User: The target is a cupin domain-containing protein from Eubacteriales.

Target sequence: MKEENDVIENSITGEKIIFCKTSEETNGEYLTYEYYSKPNQPISPKHFHPEAKESFEVLRGIIRFNINDEIIDAKEGDYIVINPGVAHTGYNIGNEEAYLKARIEPALHYEQYYRTTFQLASMGKVNKKGLPSILQLAVMGHDMKNEMFLPKAVFAQKMFFKVFGAFAKFLGYKSDLSK

Starting minibinder: MSPEKLIGFIERLLESILKLLEAYYNWFDNAPFGELFPEDIEFFEEEDFTPEEREFARDFEEA

This is the structural model for those sequences.
Amino acid sequence: MKEENDVIENSITGEKIIFCKTSEETNGEYLTYEYYSKPNQPISPKHFHPEAKESFEVLRGIIRFNINDEIIDAKEGDYIVINPGVAHTGYNIGNEEAYLKARIEPALHYEQYYRTTFQLASMGKVNKKGLPSILQLAVMGHDMKNEMFLPKAVFAQKMFFKVFGAFAKFLGYKSDLSK
Amino acid sequence: MSPEKLIGFIERLLESILKLLEAYYNWFDNAPFGELFPEDIEFFEEEDFTPEEREFARDFEEA
């Protein structure tokens, strides 16, 4: 049974997520959700997950995936798998709202990440593109140790999260606003 | 670690962090179709740090 709290919307980007199997429901083994992206809009910067595998089924629209520097335009019925460690990004290149089903395994803190970033947007604690402040980013990365990285200077990212994230926590920033 | 080595380590680390933040916050403008880093941006990677520097950083991670 889906409750209203299983639907989140980003008021800045217009993205919508409907959680199908939450991290709690699967005891952390995986997360599944439906994702909606507005036309002609980026979905994510290029990044990778050291441990998690992602899969996507495109049900509407055309998503341009960049996966390990290979461009794949996925459309209705296409199924995309992104293995751990593989750098990737997505972009809705179509002229209609895109819709896809997603799975991430293990679930780690990805549900918390989505709920927190969308909550920050609704609170006005993001810039015009929906990105949080530097200290908010740092505290979120601090508590999501080794779950997501930009594909360059990973060592520096670890240090940034450790040092600046700890400082942000001292200043009262919270990495989890999903509750 | 000598003061000079520590300062150099911190400078290289901060340079990478600033470049990462710049790329992240300008991602939409610089790479509209999945490009995050323009080809002319260079970073200090882990192999650009000495074993001593990496060991020092590991102590921070554990603190």
């Amino acid at each position: 049974m889906k409750e209203e709290n299983d639907v989140i919307e980003n008021s800045i980007t217009g993205e919508k997520i409907i959680f199908c199997k939450t991290s709690e429901e699967t005891n952390g083994e995986y997360l599944t959700y439906e994702y909606y992206s507005k036309p002609n809009q980026p979905i994510s910067p290029k990044h990778f997950h050291p441990e998690a595998k992602e899969s996507f089924e495109v049900l509407r629209g055309i998503i341009r995936f960049n996966i390990n520097d290979e461009i794949i335009d996925a459309k209705e019925g296409d199924y995309i798998v992104i293995n751990p460690g593989v750098a990737h990004t997505g972009y809705n290149i179509g002229n209609e709202e895109a819709y896809l089903k997603a799975r991430i395994e293990p679930a780690l803190h990805y549900e918390q990440y989505y709920r927190t970033t969308f909550q920050l947007a609704s609170m006005g604690k993001v810039n015009k593109k929906g990105l949080p402040s530097i200290l908010q980013l740092a505290v979120m990365g601090h508590d999501m140790k080794n779950e997501m990285f930009l594909p360059k200077a990973v060592f520096a990212q670890k240090m940034f999260f450790k040092v600046f994230g700890a400082f942000a926590k001292f200043l009262g920033y919270k990495s989890d606003l999903s509750k | 670690m000598s003061p000079e080595k520590l300062i150099g380590f911190i400078e290289r680390l901060l340079e990478s962090i600033l470049k990462l933040l710049e790329a992240y916050y300008n991602w939409f403008d610089n790479a509209p179709f999945g490009e995050l880093f323009p080809e002319d941006i260079e970073f200090f990677e882990e192999e650009d740090f000495t074993p001593e520097e990496r060991e020092f950083a590991r102590d921070f991670e554990e603190a």

Expert: All structures and outcomes here are computed, not measured, with each swap's effect inferred from a model's assessment of the interface.

User: What happens with binder Phe33 to Glu?

Expert: It comes out ahead in the prediction and becomes the template. In the binder's loop, Phe33 rests against target Tyr91, whereas the glutamate finds no lasting partner. The binder repositions, bringing its Ile10 and Leu13 against target Phe164 and taking its Leu20 off target Ala153. The gain may come from that rearrangement, since no contact of the glutamate explains it.

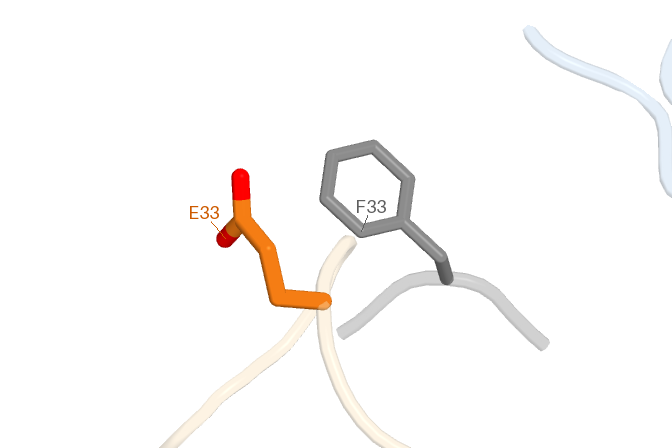
Phe33 to Glu, with the old binder overlaid on the new pose, the old side chain gray and the new one orange; target residues, blue in close-ups, are too distant to appear here. Throughout, dashed lines are the polar contacts of just the one model drawn; some don't hold up in repeat predictions, and the text doesn't count them.

User: And Glu11 to Gln with Leu13 to Gln?

Expert: The pair is predicted to be neutral, so the template stays. Both sit in the binder's first helix, where position 11 has no stable partner either way. Leu13 lies against target Ala156, Met159, Val163 and Phe164. In an altered pose, Gln13 keeps the first two and trades the others for Phe155, apparently an even exchange.

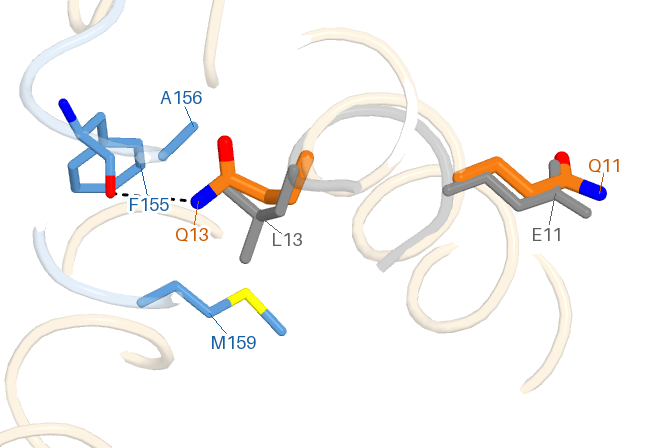
Leu13 to Gln and Glu11 to Gln, with the old binder overlaid on the new pose, and target Phe155, Ala156 and Met159.

User: What about Leu36 to Gly?

Expert: Predicted affinity is essentially unchanged, and the swap is not kept. This loop leucine leans on target Lys46, which glycine only grazes. That suggests the leucine side chain contributes little here.

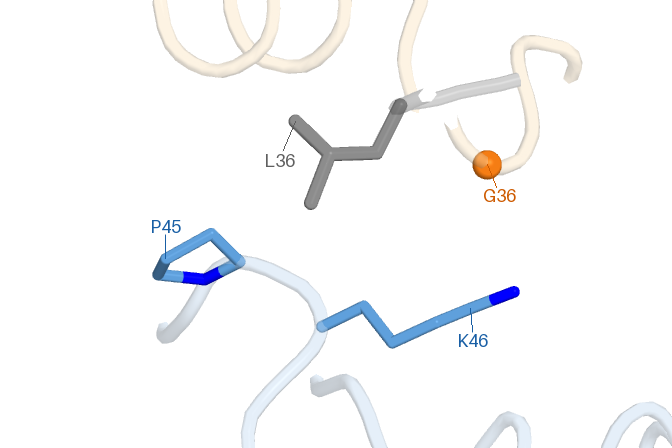
Leu36 to Gly beside target Pro45 and Lys46.

User: How does Leu20 to Tyr with Tyr25 to Arg fare?

Expert: It falls far behind in the prediction. In the template's first helix, Leu20 meets target Leu150, Lys152 and Gln157, while Tyr25 hydrogen-bonds to target Asn127 and lies against Lys129 and Leu131. The variant cannot be placed reliably, so its contacts are unknown. Extra bulk at 20 or a positive charge near target Lys129 could be responsible.

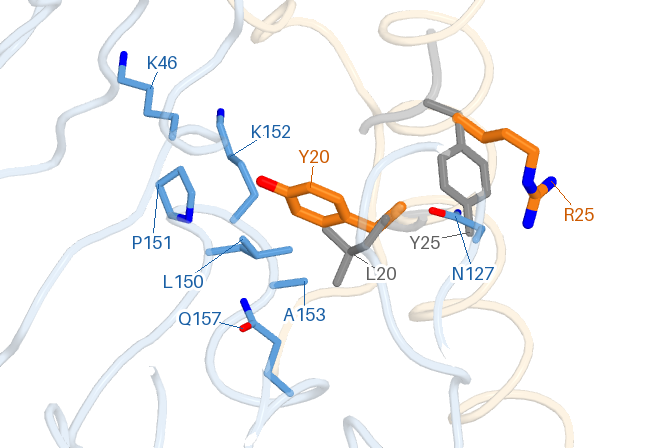
Leu20 to Tyr and Tyr25 to Arg, with target residues including Asn127, Leu150, Lys152 and Gln157.

User: What if Leu13 to Gln is combined with Leu36 to Gly?

Expert: Predicted affinity is much higher, and this variant is the new template. The binder settles differently, with Gln13 touching target Phe155 and Met159 and hydrogen-bonding to the backbone of Ala156. Binder Gly36 now forms a backbone-to-backbone hydrogen bond with target Lys46. Glutamine offers an amide that leucine lacks, and glycine can let a loop approach closely. Neither swap helps in its earlier variant, so they probably support this pose together.

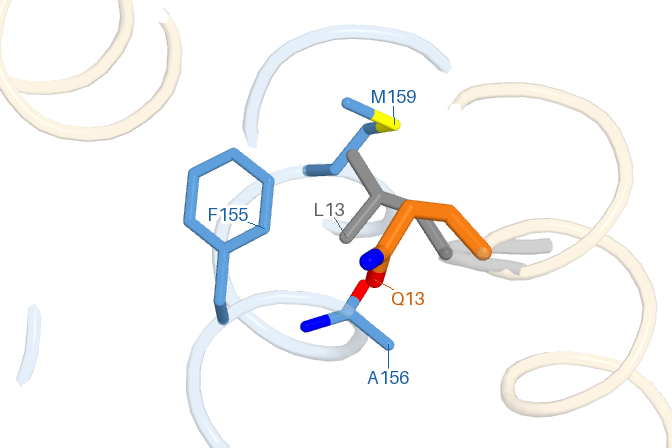
Leu13 to Gln near target Phe155, Ala156 and Met159, with the old binder overlaid on the new pose.

User: What does Glu61 to Ile do?

Expert: It is expected to hurt badly. Glu61, in the binder's second helix, lies against target Phe155 and forms a salt bridge with Lys158. Isoleucine touches target Lys158 and Met159 but cannot pair with a charge, which likely explains the loss.

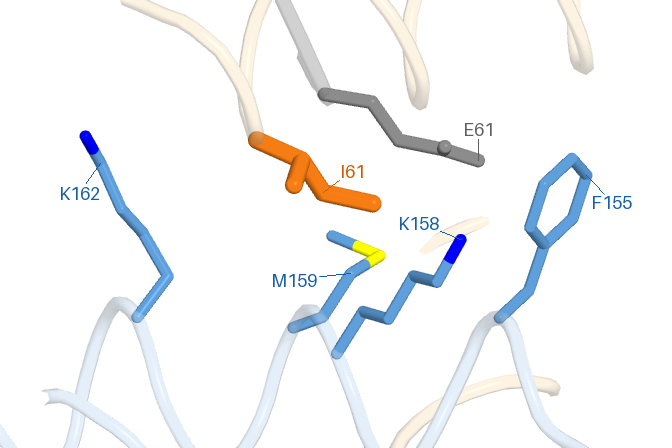
Glu61 to Ile with target Phe155, Lys158, Met159 and Lys162.

User: And Phe28 to Arg with Glu61 to Asp?

Expert: This variant is predicted to be strongly deleterious. Phe28, in the first helix, sits against target Pro42 and Lys129, which arginine only skims. Asp61 keeps the negative charge but loses the bridge to target Lys158, perhaps because it is shorter. The binder also moves, and the blame cannot be divided between the swaps.

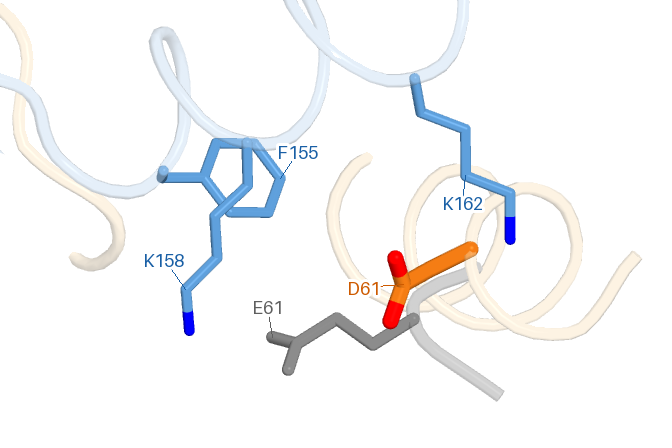
Glu61 to Asp with target Phe155, Lys158 and Lys162.

User: What about Phe28 to Ala alone?

Expert: Predicted affinity is lower. Alanine touches target Lys129 and Leu131 but no longer Pro42, and neighboring binder Trp27 loses target Pro42 and Ser44. The large ring seems to help seat this end of the helix against the target.

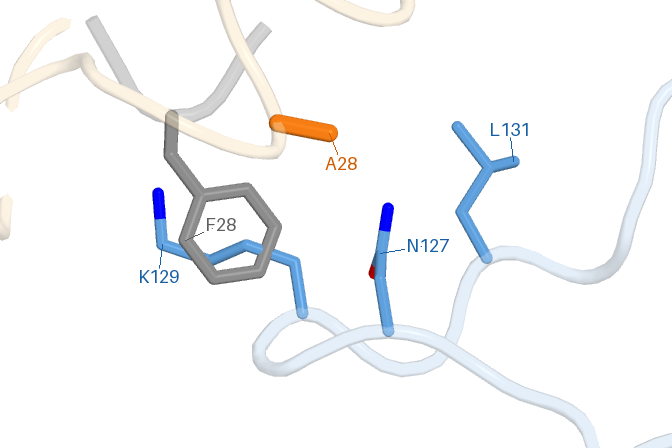
Phe28 to Ala near target Asn127, Lys129 and Leu131, with the old binder overlaid on the new pose.

User: How about Phe43 to Tyr with Glu61 to Gln?

Expert: The pair comes out far behind in the prediction. At binder loop position 43, either ring rests on target Lys152 and Ala153. Gln61 still touches target Lys158 but loses the salt bridge and the contact with Phe155. That makes it the likelier cause, though this variant alone cannot establish it.

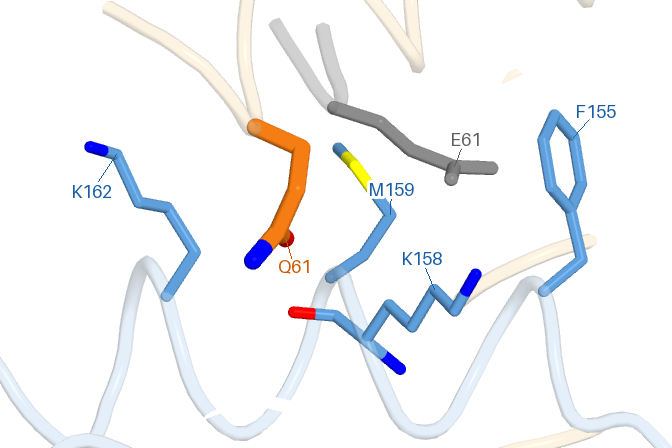
Glu61 to Gln with target Phe155, Lys158, Met159 and Lys162.

User: What comes of Phe44 to Trp with Ala63 to Tyr?

Expert: Together they are expected to hurt. Before and after, binder loop position 44 only brushes target Ala153, and terminal position 63 only brushes target Lys162. The contacts do not explain the decline.

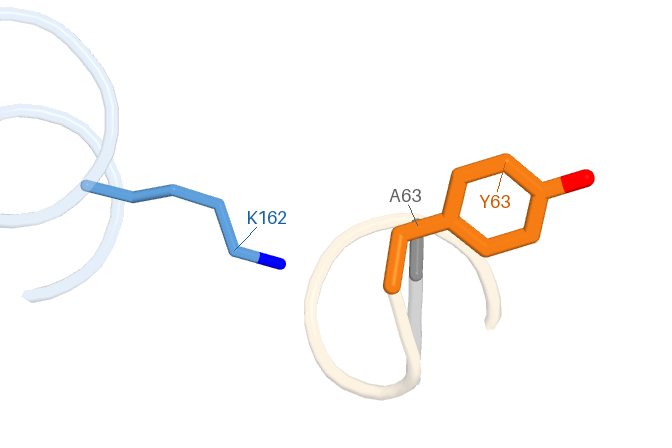
Ala63 to Tyr near target Lys162.

User: And Ile17 to Tyr?

Expert: That swap is predicted to be deleterious. Ile17, midway along the first helix, fits against target Ala156 and Phe160. Tyrosine keeps both and adds Gln157, but binder Leu21 loses target Phe160 and binder Tyr25 loses its packing against target Pro132. The larger ring may disturb the fit of its neighbors.

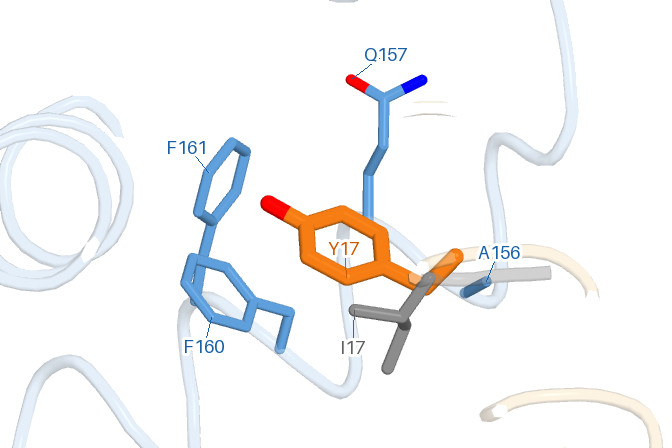
Ile17 to Tyr with target Ala156, Gln157, Phe160 and Phe161.

User: What does Leu20 to Lys do?

Expert: Predicted affinity drops sharply. Leu20 nestles among target Leu150, Ala153 and Gln157, while lysine holds on to none of them. The binder moves, and its Gly34 loses backbone hydrogen bonds to target Asn66 and Thr89. Burying a charge in this largely nonpolar patch is probably too costly.

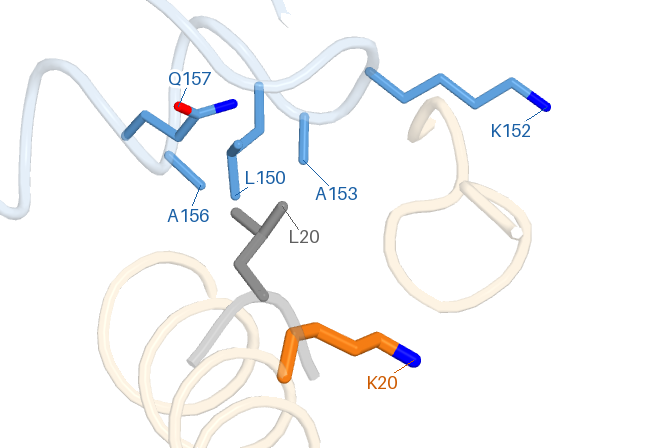
Leu20 to Lys with target Leu150, Lys152, Ala153, Ala156 and Gln157.

User: What about Glu61 to Gln by itself?

Expert: It lands far behind the template in the prediction. Glutamine is nearly the size of glutamate and still reaches target Lys158, but forms no salt bridge. Binder Phe60 also loses target Phe155 and its backbone hydrogen bond to Lys162. This points to the charge as the important feature, and the swap could account for the earlier loss alongside Phe43 to Tyr.

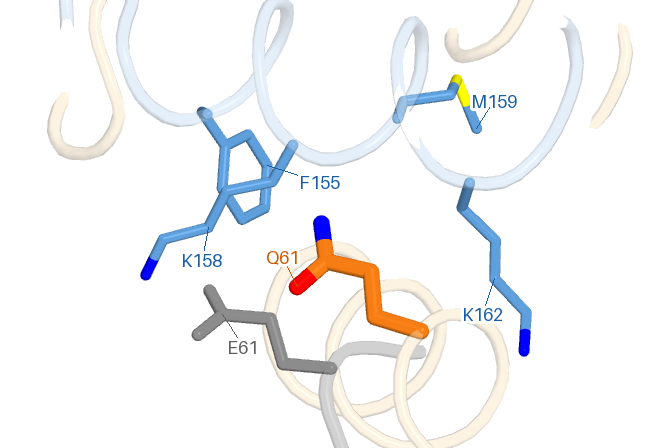
Glu61 to Gln beside target Phe155, Lys158, Met159 and Lys162.

User: How does Ile17 to Ser fare?

Expert: It is expected to hurt a great deal. Serine hydrogen-bonds to the backbone of target Ala156 but gives up isoleucine's nonpolar contact with Ala156 and Phe160. Taken with the tyrosine result, this suggests that the site prefers a medium-sized hydrophobic side chain.

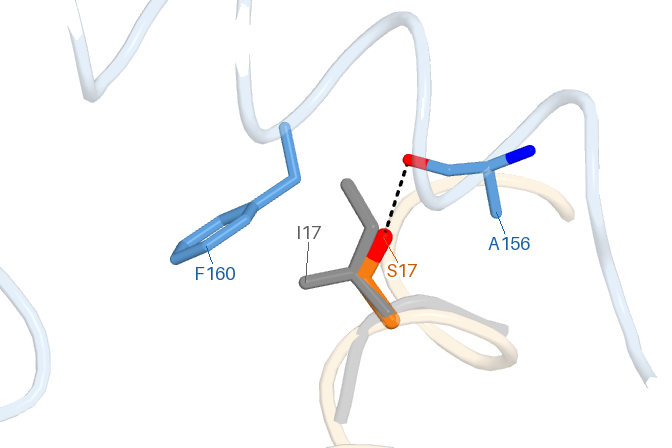
Ile17 to Ser with target Ala156 and Phe160.

User: And Phe9 to Val with Glu33 to Tyr?

Expert: Predicted affinity is much lower. Phe9, in the first helix, meets target Phe155, a contact the smaller valine does not maintain. In the current template, Glu33 forms a salt bridge with target Arg64, whereas tyrosine only grazes Arg64 and Asn40. An aromatic contact and a charge pair vanish together, and either could matter.

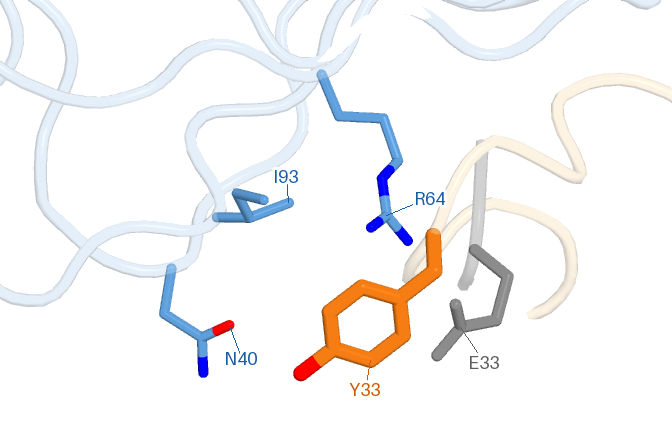
Glu33 to Tyr with target Asn40, Arg64 and Ile93.

User: What about Ile10 to Tyr with Leu20 to Gln?

Expert: The prediction puts this variant far behind. Binder position 10, in the first helix, touches target Met159 with either side chain. Gln20 makes only glancing contact with target Leu150, Lys152 and Ala153, and the binder is displaced. A polar residue at 20 is the likelier problem, in line with the lysine result, but it is not isolated here.

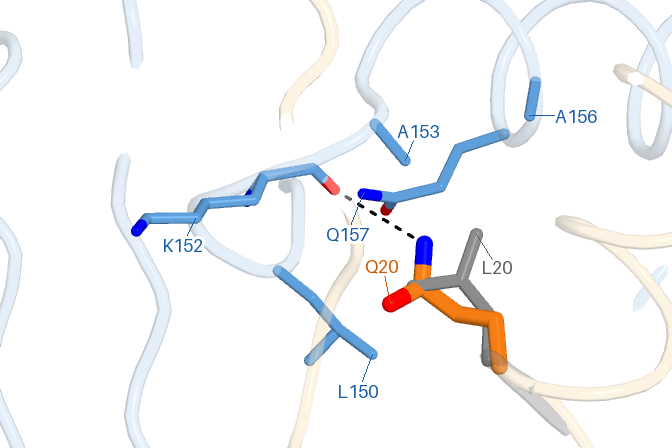
Leu20 to Gln with target Leu150, Lys152, Ala153, Ala156 and Gln157.

User: What happens with Glu35 to Tyr and Glu61 to Ser?

Expert: They are predicted to be highly deleterious together. Loop residue Glu35 hardly engages the target. Tyrosine there reaches target Tyr91, but adjacent binder Gly34 loses its hydrogen bonds to target Asn66 and Thr89. Ser61 gives up the bridge to target Lys158, which may be enough to explain the result, though the loop change could contribute.

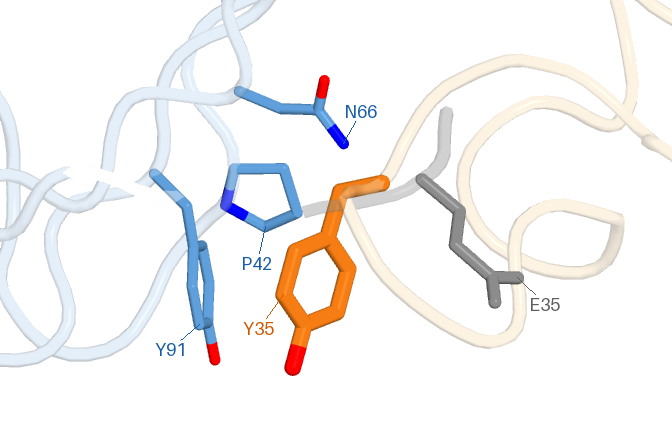
Glu35 to Tyr with target Pro42, Asn66 and Tyr91.

User: And Phe60 to Arg with Ala63 to Arg?

Expert: This pair is expected to hurt severely. Phe60, in the second helix, lies against target Phe155, Met159, Lys162 and Val163. Arg60 merely brushes Lys162, as position 63 does before and after. Losing the ring is a plausible cause, and added positive charge near the target's lysines may compound it.

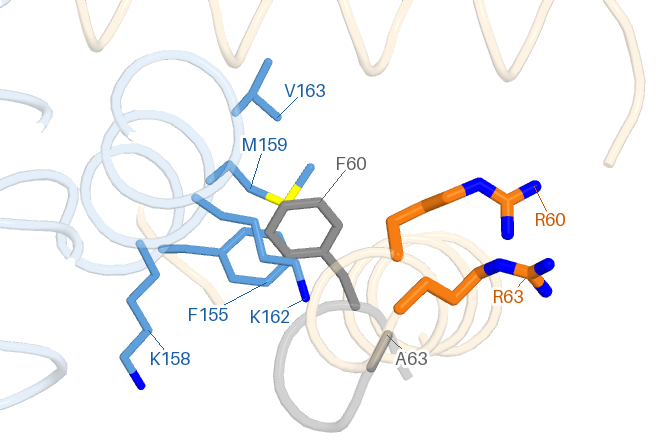
Phe60 to Arg and Ala63 to Arg with target Phe155, Lys158, Met159, Lys162 and Val163.

User: Which design is best overall, and what does this target want from a binder?

Expert: The best carries Phe33 to Glu, Leu13 to Gln and Leu36 to Gly, and comes out far ahead of the start in the prediction, with a confidently modelled interface.

Final sequence: MSPEKLIGFIERQLESILKLLEAYYNWFDNAPEGEGFPEDIEFFEEEDFTPEEREFARDFEEA

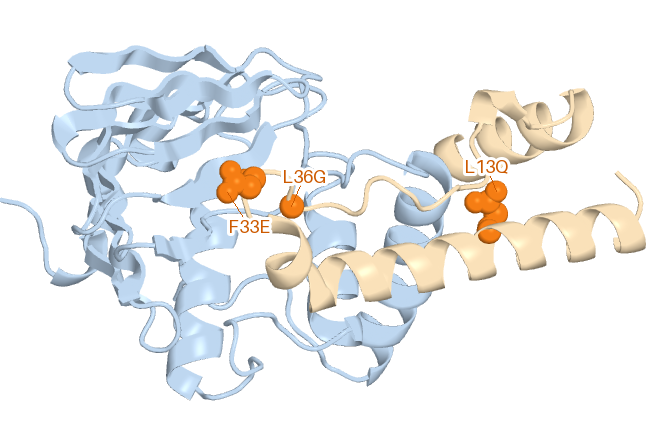
The whole final complex, with the target pale blue, the binder pale orange and the side chains that differ from the start as orange spheres.

The predictions favor a first helix with a hydrophobic face: medium-sized Ile17 and Leu20 against target Leu150, Ala153, Ala156 and Phe160, and a large ring at 28 against target Pro42. Binder Tyr24 and Tyr25 cover the region around target Leu131, while binder Phe9 and Phe60 meet target Phe155, though no variant isolates these four rings.

Around that core, they favor well-placed polar groups. The clearest is a glutamate at binder position 61, paired with target Lys158. Binder Gln13 and Gly36 are favored together, each hydrogen-bonding to the target's backbone, and binder Glu33 pairs with target Arg64 in the final pose.

They disfavor losing the salt bridge at 61, putting a charge at 20, making 17 bulky or small and polar, and trimming 28 to alanine. On the weaker evidence of paired swaps, it also seems best to avoid glutamine or tyrosine at 20 and arginine in place of the interface rings.